Scientist: The target is the bacterial small ribosomal subunit protein bS6: MKQNLYETIIIIDPQLDQEKIEELVNKIQKIITDSGGSIRKVDQWGKKRMAYEIKKKQYGYYIYFFYESDGSVIDAIGKDFRLNEFILRDLTVKLDMKAVRQMEKGKIVDFRKFGRMNQNRMHRANA

The starting nanobody is: QVQLQESGGGLVQAGGSLRLSCKASGILIILSYMTWYRQAPGKERELVALITGGVLSFTVDSVKGRFTISRDNVQNTVYLEMNNLKPEDTAVYYCNAYDLETGEDYWGQGTQVTVSS

Computed backbone of the complex, before any changes:
Amino acid sequence: MKQNLYETIIIIDPQLDQEKIEELVNKIQKIITDSGGSIRKVDQWGKKRMAYEIKKKQYGYYIYFFYESDGSVIDAIGKDFRLNEFILRDLTVKLDMKAVRQMEKGKIVDFRKFGRMNQNRMHRANA
Amino acid sequence: QVQLQESGGGLVQAGGSLRLSCKASGILIILSYMTWYRQAPGKERELVALITGGVLSFTVDSVKGRFTISRDNVQNTVYLEMNNLKPEDTAVYYCNAYDLETGEDYWGQGTQVTVSS
């Protein structure tokens, strides 16, 4: 089955200027579209105080991507994120389209069991 | 350590409104799925509403149009706005955080909501 919903959240070094932020957003969108995906929403939530420090920073710049794609996107964005020193934290979760539709119809499934982490992140984050 | 602290419960008359809050510490809720559950006396705990790390939210049919889940990532807090409350909404309401990085669940202590007729 070819298309899945994905949520990707990144938290960026708050010192990065706006031009660099837009370059990063455009680059990520291009990686997604080059992988055959389609963007449903991009939200720049902006600079926010975090609930706890990440790499000794109390603030991060939050960006959210909601998109459809096949599984090839996971490797593509994972490679890019590992090389980007300005990304403090990132998370990509696959959402099962069938489960989402069931939930929208009011049929409760354990949606959390169908959402899973990108395996590349586990190797990078927890080594 | 991860803590979820619910508040905002109480006694309200039918047709009334309440706003529940669940403040998290030790995790970032934006990296979690946040869920409200409820358990009435003698019944199984049931899911009421869920919000993903982003913008997707779901409510069960029995509360659709009456309850709204939302989140404030700055305050690291999730909310349940409950309107047009009915006696059958009487329950202990629990907040759950599902950590998307570890797969661990965390639960609050619960807050009582009692709706009188």

How does it sit?

Colleague: Every structure and every effect on binding here comes from a prediction, not a measurement. Numbering runs sequentially along each chain, not by an antibody scheme.

CDR1 lies against the target's strands, with I30 on target I9, W45 and Y62. In CDR2, T52 and the G54 backbone hydrogen-bond to target E7, while F58 rests on a target helix. In CDR3, L100 touches target L91, and E101 and D105 form salt bridges with target R89 and R112.

Scientist: Take G54->Y, Y98->Q and D105->E together. G54 bonds to target E7, and Y98 and D105 both contact target R112.

Colleague: Computed binding goes down sharply. The mutant has no dependable pose, so I can't describe new contacts or single out a mutation. The starting design remains the parent.

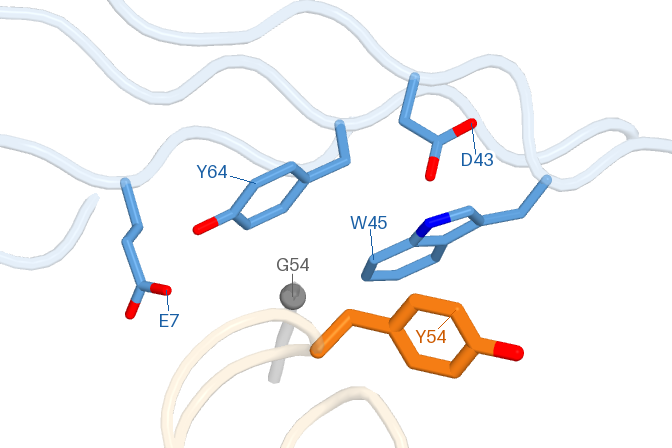
G54->Y near target E7, D43, W45 and Y64, with the old side chain gray, the new one orange and target residues blue. Each close-up shows one of several predicted models, with close polar atoms joined by dashes; some don't hold up in repeat predictions, and the text doesn't count them.

Scientist: What about T52->P, G53->W and Y98->W? T52 bonds to target E7, G53 grazes E7, I9 and W45, and Y98 lies against R112.

Colleague: That mutant ranks lower. W53 spreads over the target's strands and W98 adds target F111, but proline cannot donate the hydrogen bond to E7. Binder V55 and L100 also lose target Y64 and L91, so the added bulk may displace neighbors.

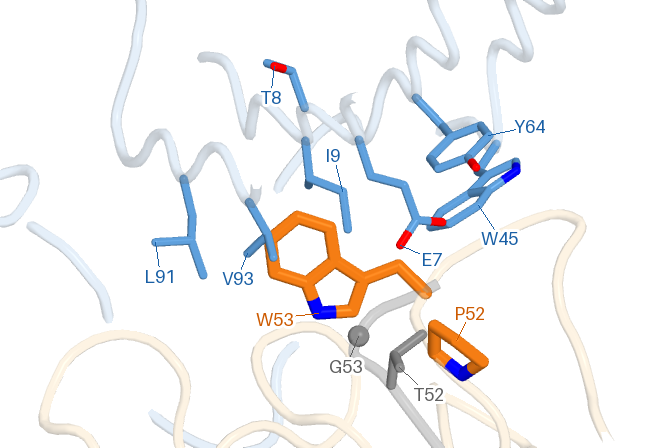
G53->W and T52->P with target E7, I9, W45, Y64, L91 and V93.

Scientist: Suppose we pair T52->N, at the hydrogen bond to target E7, with E101->M, where the glutamate touches target M117 and bridges to R89.

Colleague: The pair is predicted to bind better and becomes the parent. N52 keeps the E7 bond, M101 lies against target R89 and L91, and CDR1 resettles. Methionine may suit that partly greasy surface better than a charge does, though the mutations aren't separated.

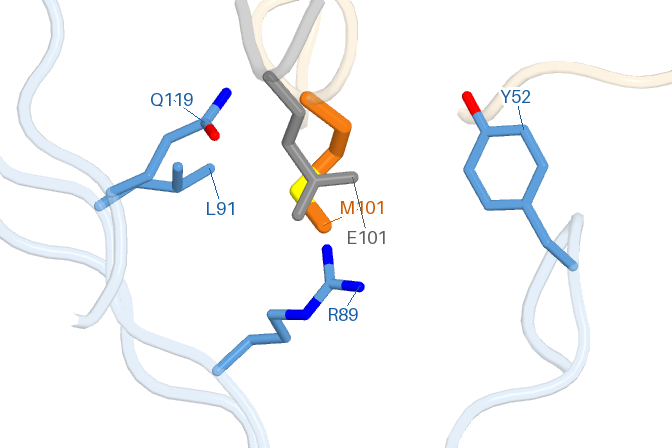
E101->M with target Y52, R89, L91 and Q119, the old binder laid onto the new pose.

Scientist: Binder T59 only brushes target E104. How does T59->R fare?

Colleague: It is expected to be a weaker binder. Arginine makes no salt bridge and stays just as peripheral, while binder Y98 loses target F111. The contacts don't really explain the drop.

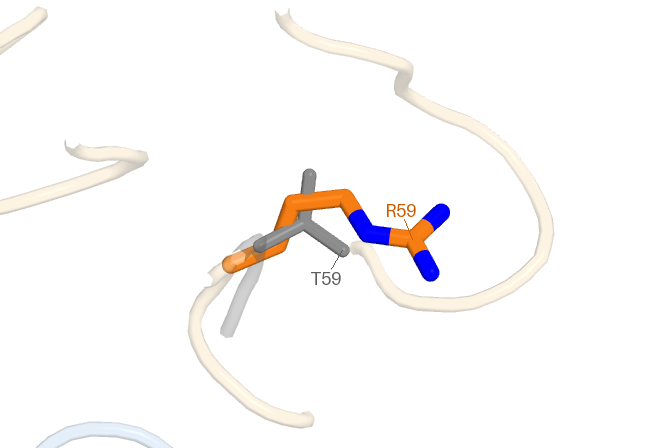
T59->R, with no target residue close enough to draw.

Scientist: And L100->Y, where the CDR3 leucine rests on target L91?

Colleague: By the model, it is far less likely to bind. Tyrosine still meets L91, but neighboring M101 loses target R89, and I30 and D61 lose contacts too. The larger, rigid ring probably shifts how the nanobody sits.

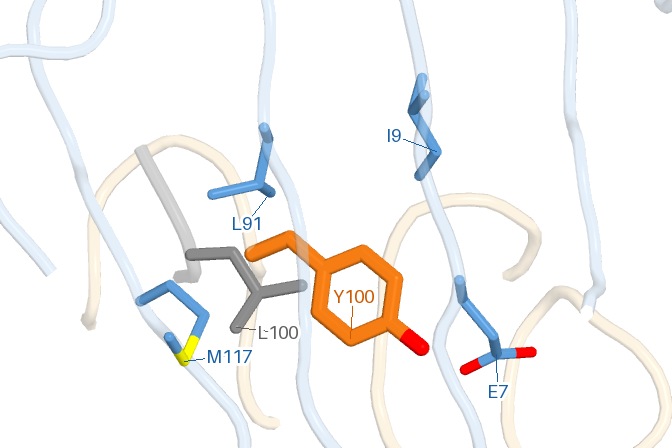
L100->Y with target E7, I9, L91 and M117.

Scientist: Consider I30->M, G54->R and F58->Y. I30 touches target W45, K48 and Y62, G54 skims E7 and Y64, and F58 covers V100, M103 and E104.

Colleague: This mutant ranks far lower, and its placement is too uncertain to read. It shares a replaced G54 with the first mutant, which is suggestive, but either companion mutation could contribute.

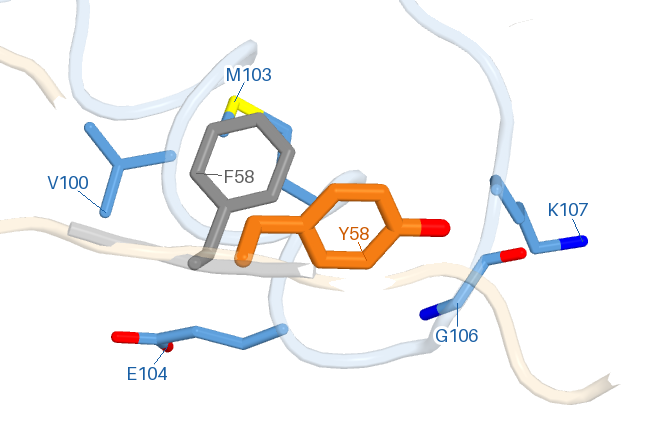
F58->Y with target V100, M103, E104, G106 and K107.

Scientist: In CDR1, L31 now sits on target I9 and Y62. What does L31->V do?

Colleague: Computed binding goes up, and V31 is carried forward. Valine keeps both partners, and binder T102 gains target Y52. A shorter hydrophobic side chain may let the neighboring loop settle closer.

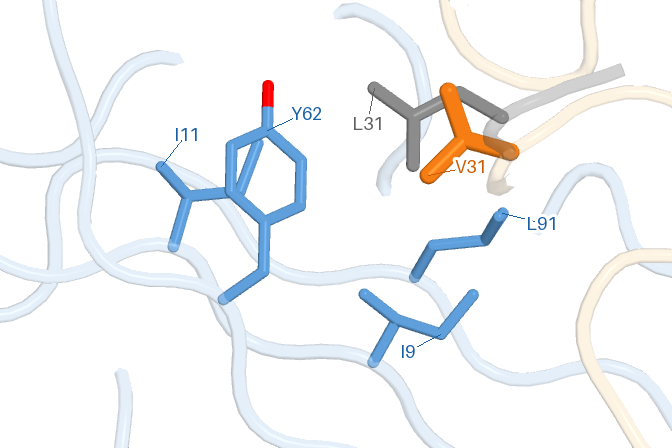
L31->V with target I9, I11, Y62 and L91.

Scientist: Then there are D99->E, G103->R and D105->S in CDR3. D99 has no lasting contact, G103 grazes target R116 and Q119, and D105 bridges to R112.

Colleague: Together they are expected to make a stronger binder, so this is the new parent. E99 and R103 make only glancing contacts, and S105 gives up the salt bridge. However, binder L100 gains target M117, and M101 gains target I9. The benefit may come from reseating the loop's hydrophobic tip, though no single mutation can be credited.

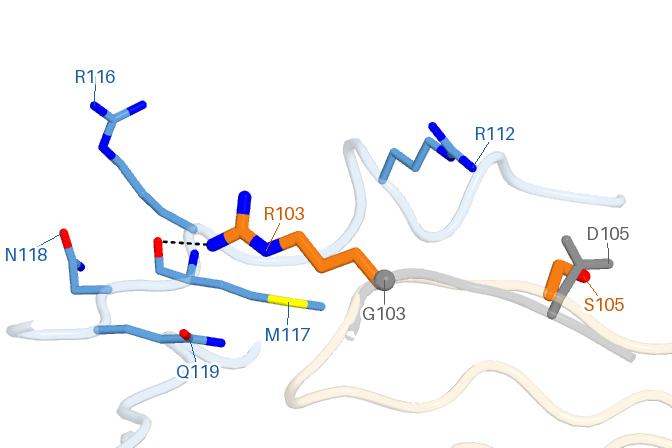
G103->R and D105->S with target R112, R116, M117, N118 and Q119.

Scientist: How about F58->I alone, where the ring covers target V100, M103 and E104?

Colleague: It ranks about level with the parent, which stays. Isoleucine covers the same residues, although a few other contacts lapse, including binder D61's salt bridge to target R101. The helix apparently doesn't require an aromatic partner.

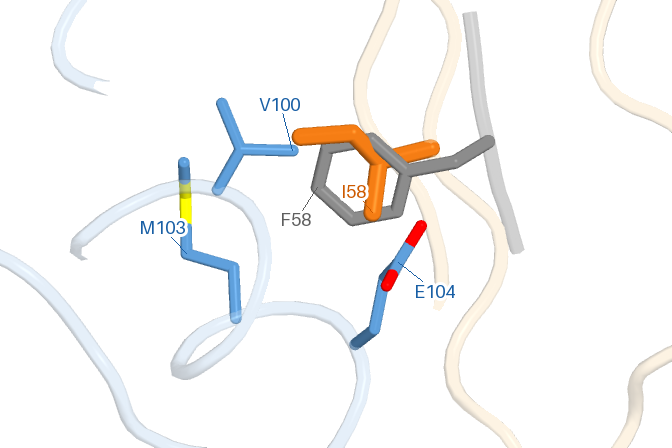
F58->I with target V100, M103 and E104.

Scientist: Binder L50 leans on target F111. What happens with L50->F?

Colleague: Computed binding hardly moves, so L50 stays. Phenylalanine meets the same F111, while binder T35 loses it and small contacts shift elsewhere. The ring seems to fit without adding much.

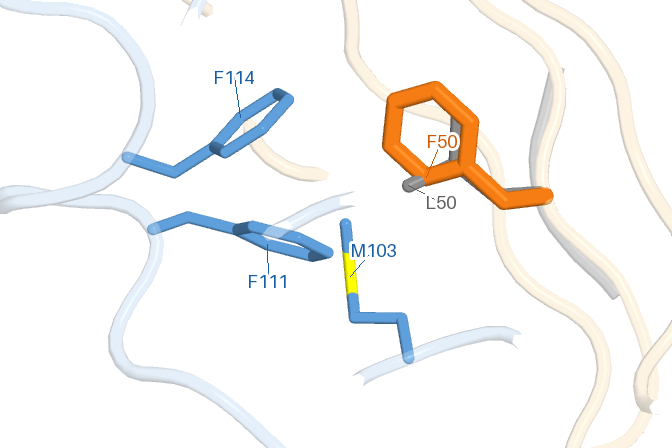
L50->F with target M103, F111 and F114.

Scientist: And G53->K, at a CDR2 glycine that just grazes target W45?

Colleague: That is predicted to bind far worse. Lysine forms a salt bridge with target E7 and touches I9, W45 and Y64, but binder V55 loses its backbone hydrogen bond to Y64. As with tryptophan here, the side chain probably crowds a loop that needs to lie close.

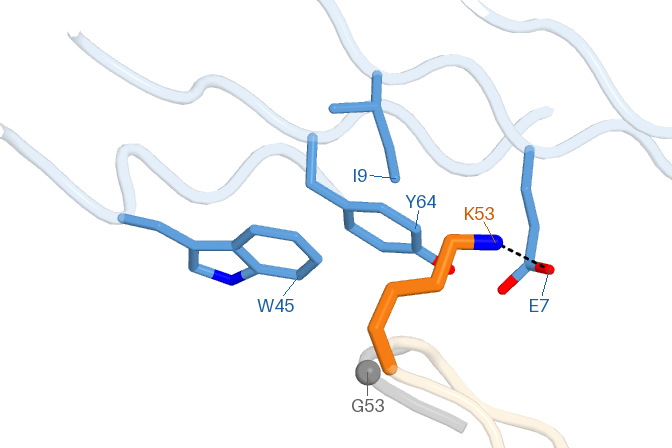
G53->K with target E7, I9, W45 and Y64.

Scientist: Take L50->V, G54->Y and F58->Q. L50 touches target F111, G54 skims E7, W45 and Y64, and F58 covers the helix.

Colleague: Computed binding falls a long way. V50 keeps F111 and adds target M103, and Y54 hydrogen-bonds to target D43, W45 and Y64. Yet V55 loses its backbone bonds to target E7 and Y64, and Q58 retains only E104. Both a displaced CDR2 and lost hydrophobic cover on the helix are plausible causes.

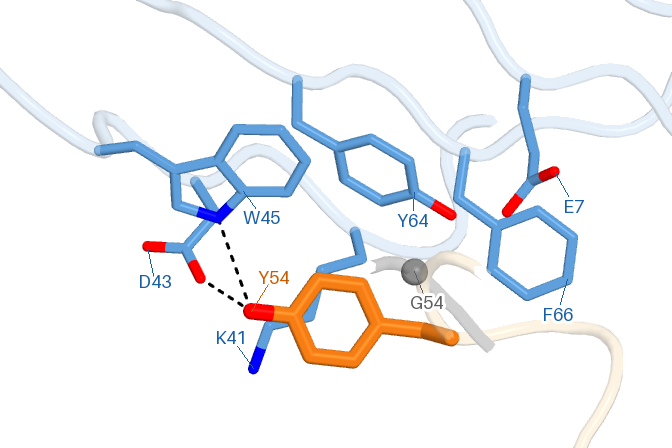
G54->Y with target E7, K41, D43, W45, Y64 and F66.

Scientist: What of L28->I with G54->F? L28 rests on target K48 and Y62, and G54 lightly touches E7, W45 and Y64.

Colleague: The mutant is expected to be a much weaker binder. I28 keeps the same partners. F54 presses against target E7, I9, W45 and Y64, and V55 again loses its backbone bond to Y64. I suspect the missing glycine, whose small size and flexibility may let this turn fit, though it is never changed alone.

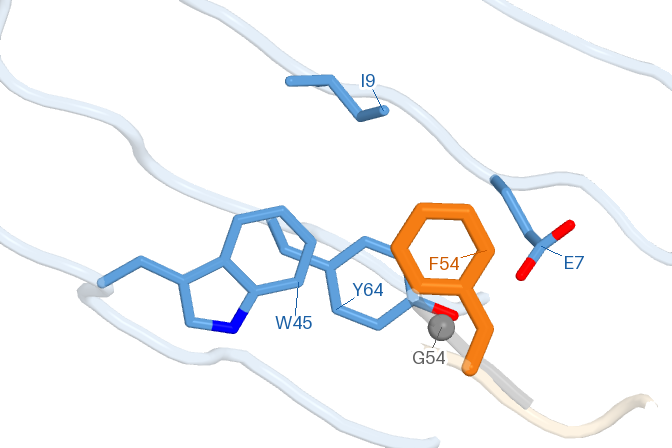
G54->F with target E7, I9, W45 and Y64.

Scientist: Binder N52 hydrogen-bonds to target E7. Does N52->S matter?

Colleague: Predicted binding is essentially unchanged, and N52 stays. Serine makes no persistent contact, and binder L100 loses target M117. That side-chain bond therefore looks dispensable, perhaps because V55's backbone also holds E7.

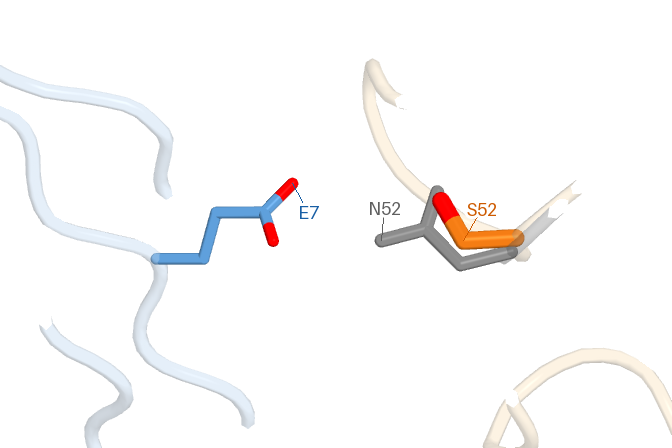
N52->S with target E7.

Scientist: Now I30->Y, Y33->F and Y98->K. I30 touches target W45, Y33 meets F111 and F114, and Y98 lies on F111 and R112.

Colleague: The model makes this one much less likely to bind, and finds no reliable way to seat it. Lysine beside target R112 could be repelled, or tyrosine could crowd W45, but those are guesses.

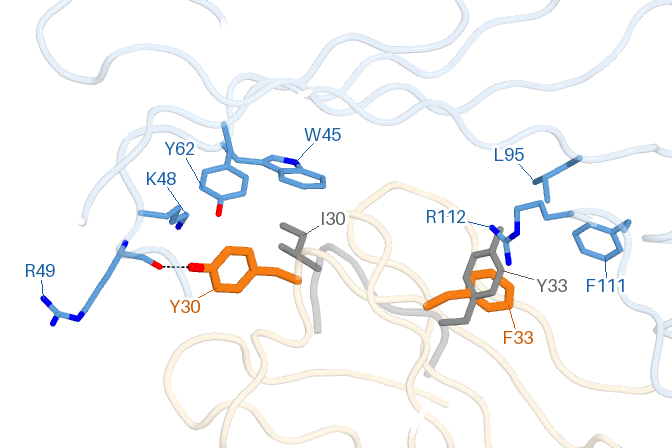
I30->Y and Y33->F with target W45, K48, Y62, F111 and R112.

Scientist: And F58->L, at the ring lying on target V100, M103 and E104?

Colleague: It ranks about the same, leaving the parent in place. Leucine holds M103 and E104 but not V100. Like isoleucine, it seems to provide enough hydrophobic cover.

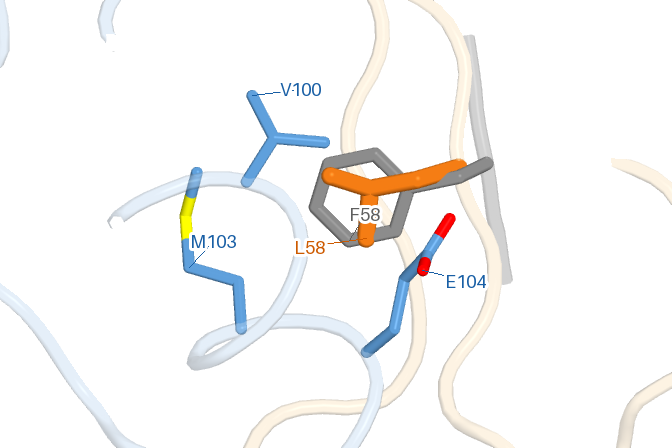
F58->L with target V100, M103 and E104.

Scientist: Which design comes out best overall?

Colleague: The one carrying L31->V, T52->N, D99->E, E101->M, G103->R and D105->S. It is predicted to bind far better than the start, with a confidently modelled interface.

Its sequence is: QVQLQESGGGLVQAGGSLRLSCKASGILIIVSYMTWYRQAPGKERELVALINGGVLSFTVDSVKGRFTISRDNVQNTVYLEMNNLKPEDTAVYYCNAYELMTRESYWGQGTQVTVSS

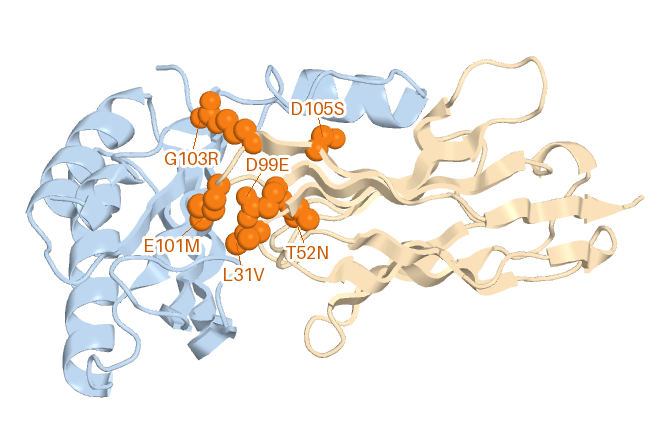
The final complex, with the target pale blue, the binder pale orange and side chains that differ from the start as orange spheres.

Scientist: So what does this target want from a binder?

Colleague: The predictions favor modestly sized hydrophobic side chains against its strands: binder V31 on target I9 and Y62, L100 on L91 and M117, and M101 on I9, I11 and L91. They also favor a close-lying CDR2, with glycines at 53 and 54 and V55's backbone bonded to target E7 and Y64.

Binder Y33 and Y98 cover target F111 and I30 meets W45, though their individual importance is unresolved. There is latitude elsewhere in the binder: position 58 takes phenylalanine, isoleucine or leucine against the helix, 50 takes leucine or phenylalanine, and 52 takes asparagine or serine. The starting CDR3 salt bridges appear expendable.

The predictions argue against large side chains at binder 53 and probably 54, tyrosine at 100 and arginine at 59. Above all, avoid adding contacts at the expense of CDR2's backbone fit.